# Minibinder mutations against a YicC family protein

An isoleucine, surrounded by leucines, a valine and alanines, sat at the heart of a largely helical site on the target, a YicC family protein from Gammaproteobacteria. An 86-residue minibinder covered this patch, mainly with its first and fourth helices. All structures were computed rather than measured, as was every verdict on whether a mutation strengthened, weakened or maintained binding.

Target sequence: MPRSMTGFGRSEIAFTGGALTWEVRSVNHRYLEPHFRLPETQRGLEPGLRELARKHLSRGKLEATLQLTLGKSDAQSLTLDQHRVNAVVDAVAQLGRSNATLAPINPLELLRWPGIVVEDTPDQDALNHAVLSGFGEALQQLADNREREGNGLAEFIEQRLKAIAVQVDLVRGLMPTILQAQKDKLHARLAELKGQLDLDRVEQEIVLLAQKADVDEELDRLTAHLTEVRLTLKKREPIGRRLDFLMQELNREANTLSSKSVVSETTQAAVELKVLIEQMREQIQNIE

Starting binder: SKYEKNLALLLIVAEFFFYAFYRKSLSKKEKEEMMEEIRENAKIFVPDPKKARELYRKIEEAAKEKDPHKAMRMLMRELKKAQREQ

A model of the two together, with the target as the first chain:
């Protein structure tokens, strides 16, 4: 099944002592290149996060952002760092001795001062597990998102393959017309040899006509390539390069069909084939 | 006549060309009719009955060749050989 190289995933994990959010984005890139935006206290988890990313993605530039919200609000009590309270209060008192017009300290502003209210630190093993678990969930959502987009791409391609098959069948139905046009050409060329039948000259004319006679082979190769594209779409491995190669092969067959055309309907079919192939090729660039 | 031999040769070449290059588009009946026409024209091209049967046998062998380009080369070789032997 095809997968898009672009996508977005998000997870939220609530744990004792806080919550965390992961946001992950991927874009088309030749190598797996993860970039992590982590709080300072979580840098030690980066090797594990990289390993987890490698399990879920084969390539692409990954932007992964972790946001932690720590601090369990217990409305029943607040724990203060009394040493820091004392230091701040003492500094304010020192300022007041130097400047008697200063307002009294606002207790609510003191409570907001960095370091005054002691926040609970969650168990480190539980936090590490929540961070890794949340990342795995975000990666799974990213993978699901890429798969859903990939399924839409597969359906788009399948409709074009069906349209190509219709054109192949149309040209096959033109074979009596094509045969008559080639027969008329052969008779006209041989009529120019009237009065002097030189087998070497006849053979030269046959070679020239034969260059355009083998349309059935191009149609058979187109049909075989359609089958190969369909089989490739069902594979569970990265298929983007293989699909691009198959688009080049389909285009090559359409070009050969155009160059061998002796009736306008075959030329029109070749043009339609080229349009359909290009439409598919544009979408295949975003397939892993 | 010389004219009749040249026309028979031309008809052999034309019929064999379409047989070789368009066999997928031809019915079994059409293929048989084309080969019978080739056989009749071989009798005109080579009046000696023994030599005409030998020529047709070589043409049948060429018709078995799946590559139409090779089949035509085989045909042209045998026709040139038969022409030189007259």

Each variant was built on and compared with the baseline, the best design up to that point. Mutations always refer to the binder, and residues numbered above 170 belong to the target.

## F21L, M72S and K80M

Together, F21L, M72S and K80M were predicted to impair binding severely. In the baseline, Phe21 on helix 1 lay against target Ala210 and Ala213. On helix 4, Met72 touched Ile206, while Lys80 met Leu199 and formed salt bridges with Asp200 and Glu203. The variant could not be placed reliably on the target, so lost packing and lost charge pairing both remained possible causes.

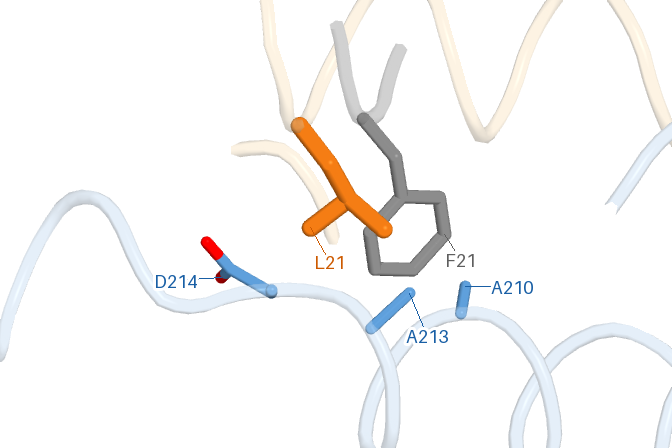
F21L beside target Ala210, Ala213 and Asp214, with the old side chain gray, the new one orange and target residues blue. Only one of the repeated predictions is pictured each time, with dashes for its possible hydrogen bonds; a bond that most other predictions lack is treated as absent in the text.

## N6D, Y22R and L79P

The variant carrying N6D, Y22R and L79P was expected to be a much weaker binder. Asn6 had rested on target Leu197 and Tyr22 on Met175, Leu179 and Ala213, while Leu79 only grazed Leu199. No dependable complex emerged. New charges beside nonpolar residues may have been costly, as may a proline interrupting the backbone hydrogen bonds of helix 4.

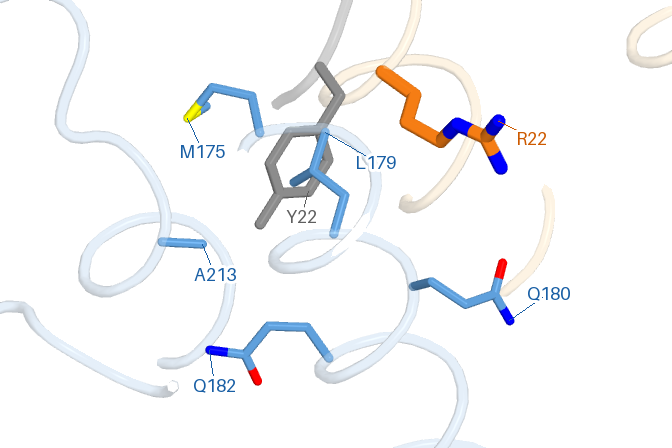
Y22R with target Met175, Leu179, Gln182 and Ala213.

## F18E and F21E

With F18E and F21E, the modelled interface deteriorated sharply. Phe18 had lain along target Gln182, Lys183 and Leu186, and Phe21 over Ala210 and Ala213. Where the glutamates would sit was uncertain. Burying a carboxylate against alanines sheds water without supplying a polar partner, a plausible penalty at position 21, although this variant did not separate the mutations.

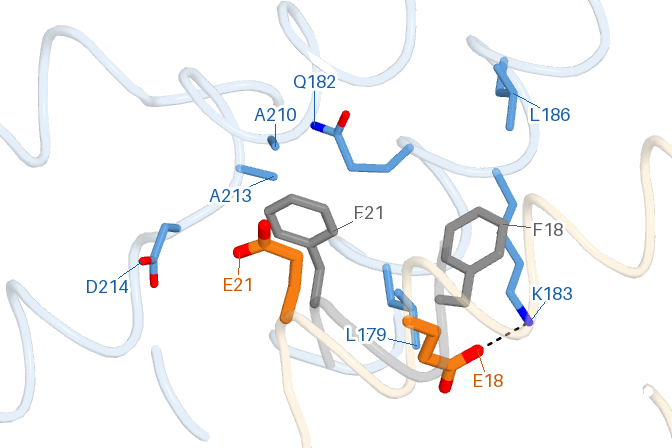
F18E and F21E with target Gln182, Lys183, Leu186, Ala210 and Ala213.

## N6V and F21L

Pairing N6V with F21L was predicted to impair binding. The original side chains had touched target Leu197 and the Ala210–Ala213 patch, respectively, and the variant gave no trustworthy binding geometry. Both replacements were nonpolar, suggesting that hydrophobicity alone was insufficient: the polar amide of Asn6 or the broad ring of Phe21 may have mattered.

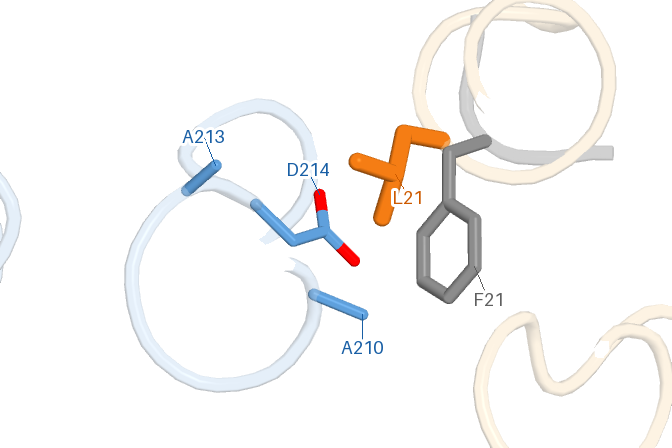
F21L near target Ala210, Ala213 and Asp214.

## M76Y

M76Y alone was expected to make a weaker binder. Met76, on helix 4, had nestled among target Leu199, Val202 and Glu203. The tyrosine's contacts could not be established, but a rigid ring with a hydroxyl may have fitted poorly where a flexible methionine could adapt.

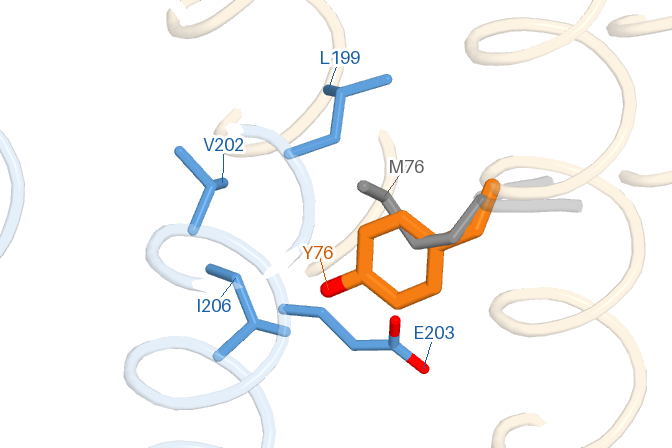
M76Y among target Leu199, Val202, Glu203 and Ile206.

## N6Y, F17Y and Y22R

The modelled interface deteriorated greatly under N6Y, F17Y and Y22R. Phe17 had occupied the nonpolar centre of the site, against target Leu186, Ile206, Leu209 and Ala210, with Asn6 and Tyr22 packing toward either end. No convincing arrangement was found for the variant. A buried hydroxyl at 17, extra bulk at 6 or a charge at 22 could each have contributed.

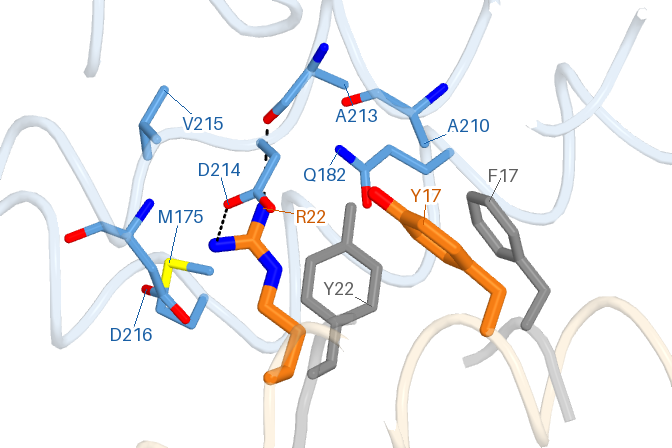
Y22R and F17Y with target Met175, Gln182, Ala210, Ala213 and Asp216.

## F18E and L79I

F18E with L79I left predicted binding about unchanged, and neither was kept. Glu18 merely brushed target Leu179 and Lys183, giving up the phenylalanine's packing, whereas Ile79 settled against Leu199 more fully than leucine had. These effects may have cancelled, or the ring at 18 may have contributed little. Tolerance of Glu18 here pointed toward F21E as the likelier problem in the earlier glutamate pair.

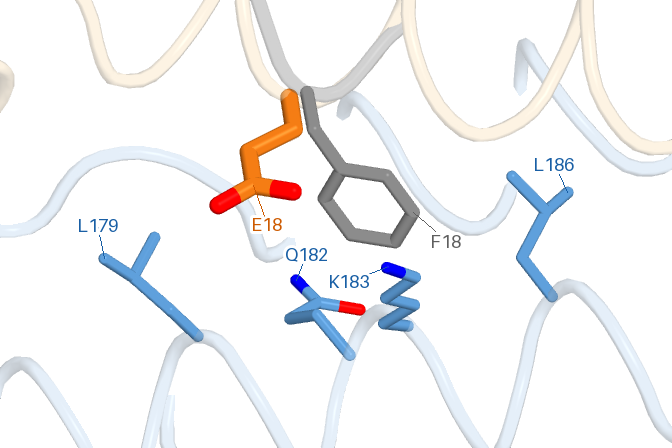
F18E beside target Leu179, Gln182, Lys183 and Leu186.

## K80Y

K80Y was predicted to impair binding. Lys80 had suited its surroundings, with a hydrocarbon stem for target Leu199 and a positive tip for Asp200 and Glu203. The variant's placement was unreliable, but a neutral tyrosine could not have retained those salt bridges, which probably explained the loss.

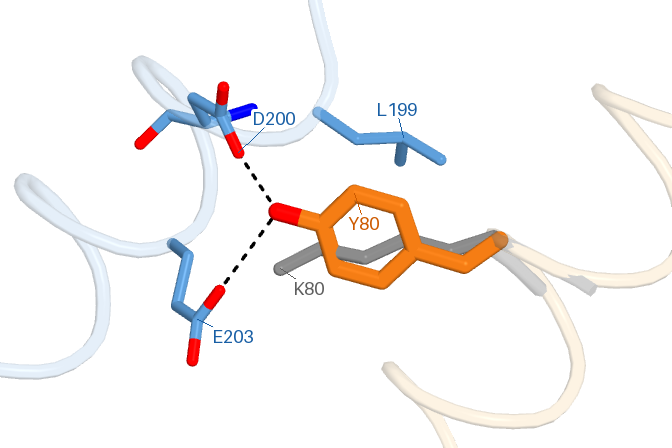
K80Y with target Leu199, Asp200 and Glu203.

## F21I

The F21I variant was expected to be a weaker binder. Target Ala210 and Ala213 offered only small methyl groups, which the phenylalanine ring had covered. A shorter, branched isoleucine presumably covered them less well, though no reliable complex was available to confirm this. Every variant that replaced Phe21 fared worse, and this one isolated the position.

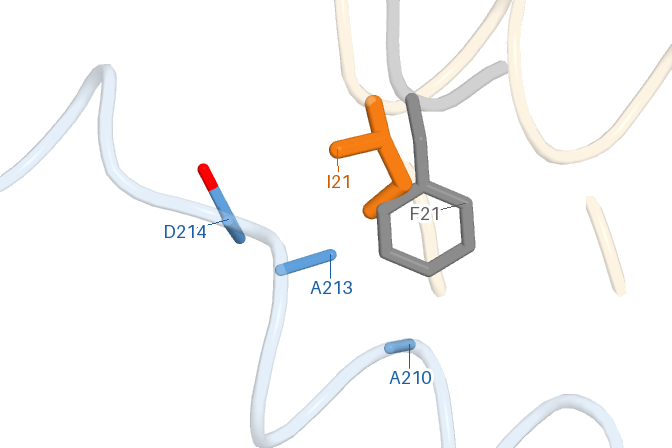
F21I next to target Ala210, Ala213 and Asp214.

## F17V and Q83G

After F17V and Q83G, the modelled interface deteriorated. Phe17 had reached target Leu186, Ile206, Leu209 and Ala210, and Gln83 had leaned on Leu199. The new contacts were unresolved. Valine may have left a central cavity, while glycine removed a contacting side chain and may have loosened helix 4.

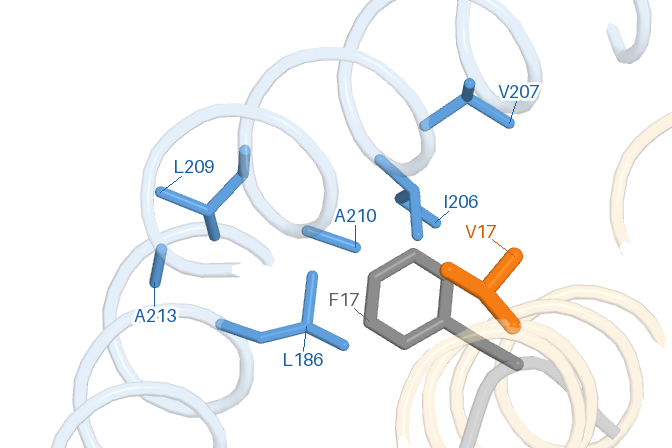
F17V among target Leu186, Ile206, Leu209 and Ala210.

## L10R and F17D

A large impairment of binding was predicted for L10R with F17D. Leu10 had packed against target Leu190 and Leu197, and Phe17 against the cluster around Ile206. The variant found no well-defined position on the target. Both mutations put charges on the nonpolar face of helix 1, a likely cause, although their shares were unknown. The starting design remained the baseline.

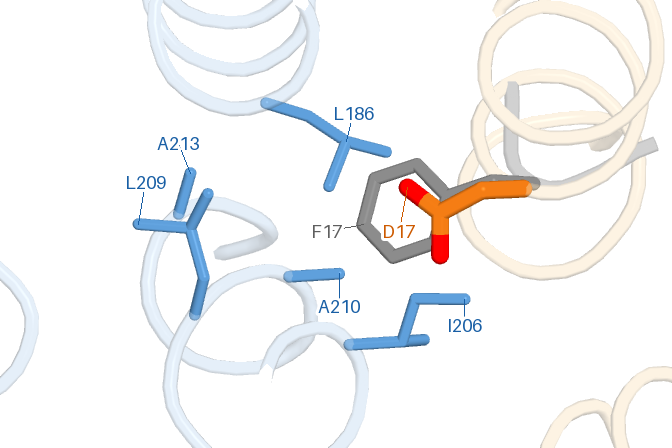
F17D with target Leu186, Ile206, Leu209, Ala210 and Ala213.

## F18M

F18M was predicted to improve binding, and this variant became the baseline. Where phenylalanine had contacted target Gln182, Lys183 and Leu186, methionine lay against Leu179 and Lys183. Its flexible, nonpolar chain may have followed the target helix more comfortably than a rigid ring, though the contacts alone did not establish why it was favored.

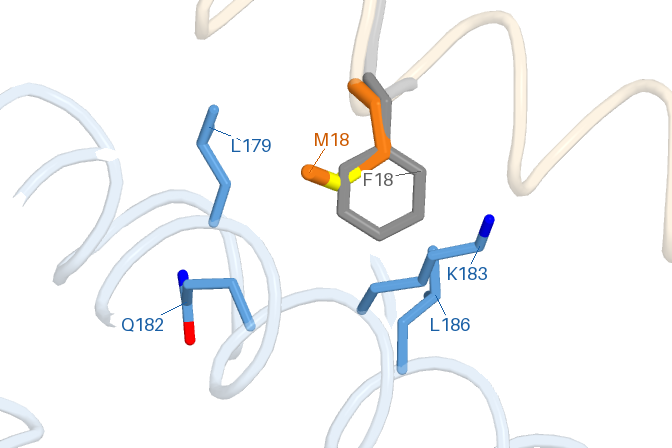
F18M alongside target Leu179, Gln182, Lys183 and Leu186.

## L9A, L11E and K24R

Adding L9A, L11E and K24R improved the modelled interface, and all were carried forward with F18M. Ala9 still touched target Leu197 but no longer reached Leu199. Glu11 formed a hydrogen bond to target His187, where leucine had made no lasting contact. In the binder's loop, Arg24 preserved the lysine's packing against Asp216 and salt bridge with Asp220, despite approaching the similarly charged target Arg172.

Elsewhere, binder Tyr3, Leu7 and Leu10 gained contact with target Lys194. The new hydrogen bond or a small resettling of helix 1 could have explained the gain, but no single mutation could be credited.

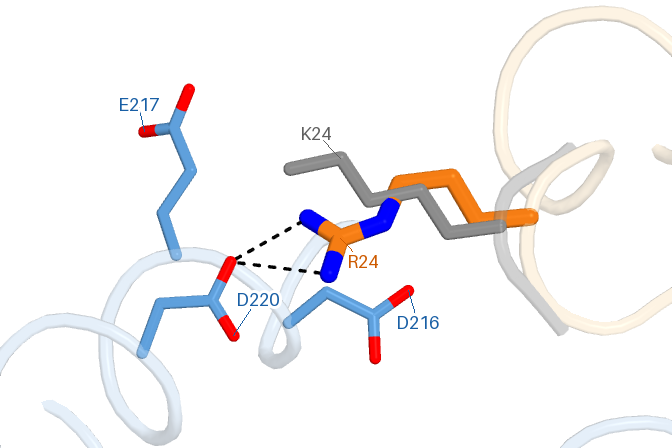
K24R near target Asp216, Glu217 and Asp220.

## N6E

The N6E variant was expected to bind about as well as the baseline and was not retained. Glu6 stayed against target Leu197 but lacked the hydrogen bond that Asn6 now made to the Lys194 backbone, consistent with a carboxylate being unable to donate one. Binder Tyr3 and Leu10 also lost touch with Lys194, and Ala9 with Leu197. The contacts did not explain why these losses cost so little.

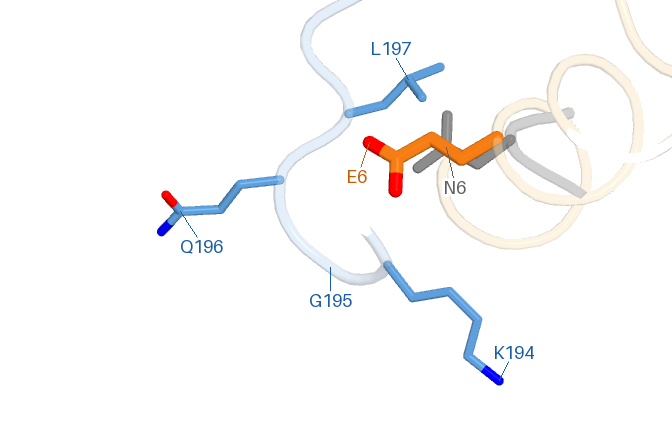
N6E beside target Lys194, Gly195, Gln196 and Leu197.

## L7D, A9E and E11R

The combination of L7D, A9E and E11R was predicted to impair binding and was dropped. Asp7 exchanged leucine's packing for a salt bridge with target Lys194. Glu9 lay against nonpolar Leu199 instead of Leu197, and Arg11 lost the hydrogen bond to His187 without finding another steady partner. The changes at 9 and 11 may have outweighed the new charge pair, or the packing lost at 7 may itself have mattered.

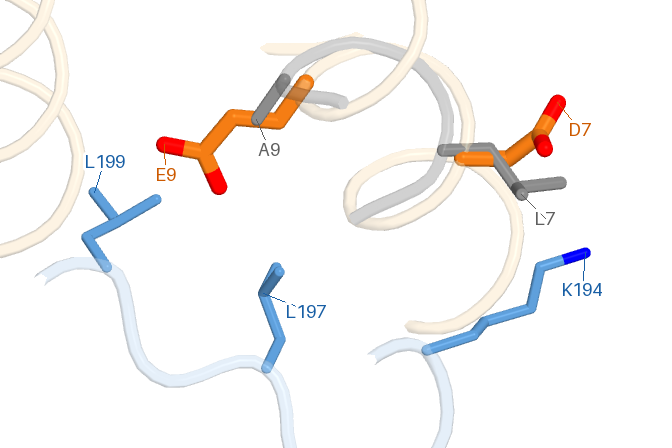
A9E and L7D with target Lys194, Leu197 and Leu199.

## L7E and S25H

With L7E and S25H, the design was expected to be a stronger binder, and both were kept. Glu7 formed a salt bridge with target Lys194 while still packing against it, perhaps because glutamate is one methylene longer than aspartate. In the loop, His25 retained the serine's contact with target Met175 and added packing and a hydrogen bond with Asp216. Binder Leu10 also reached Val202. Either mutation, or both, could have supplied the benefit.

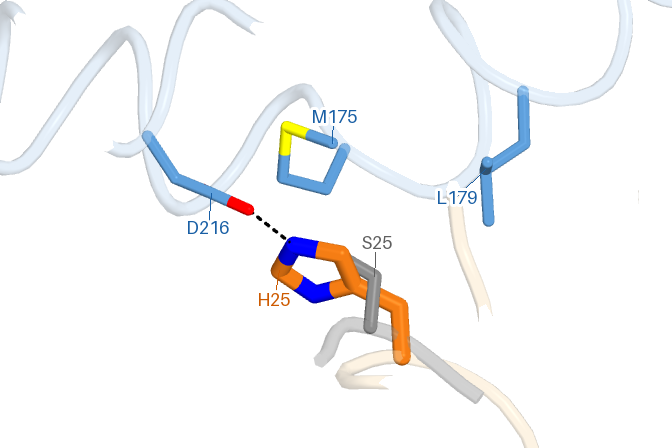
S25H with target Met175, Leu179 and Asp216.

## The design with L7E, L9A, L11E, F18M, K24R and S25H

This last baseline was the best design overall. Its interface was modelled with confidence, and it was expected to be a far stronger binder than the starting design.

Final sequence: SKYEKNEAALEIVAEFFMYAFYRRHLSKKEKEEMMEEIRENAKIFVPDPKKARELYRKIEEAAKEKDPHKAMRMLMRELKKAQREQ

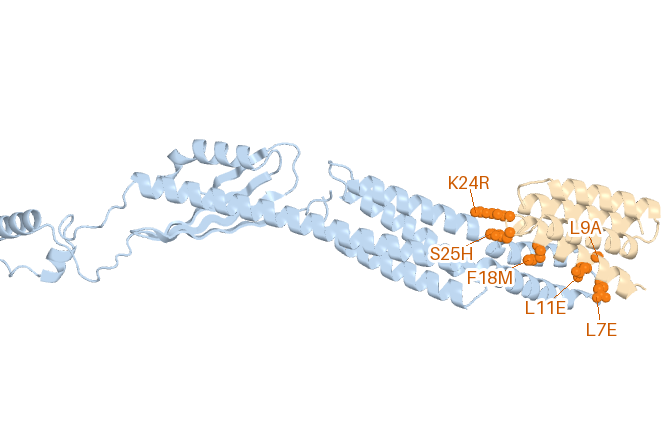
The whole final complex, with the target pale blue, the binder pale orange and side chains that differ from the start as orange spheres.

## What the predictions favored

The predictions favored a nonpolar stripe on binder helix 1. Leu10, Val13, Ala14 and Phe17 covered the target surface around Leu186, Leu190 and Ile206, while aromatic Phe21 and Tyr22 extended the cover over Ala213. Phenylalanine was preferred to isoleucine at 21, and methionine to phenylalanine at 18. On helix 4, flexible Met76 and positively charged Lys80 each outperformed tyrosine, with the lysine pairing with target Asp200 and Glu203.

At the edges, the favored design offered complementary polar groups: Glu7 for target Lys194, Arg24 for Asp216 and Asp220, and His25 for Asp216. These arrived in combinations, so their individual worth remained uncertain, as did that of Ala9 and Glu11, which were not among the final contacts.

The predictions argued against shrinking Phe21 or placing tyrosine at 76 or 80. Less directly, they disfavored combinations that replaced Phe17, put proline in helix 4, or brought charge to binder positions 10, 17, 21 or 22.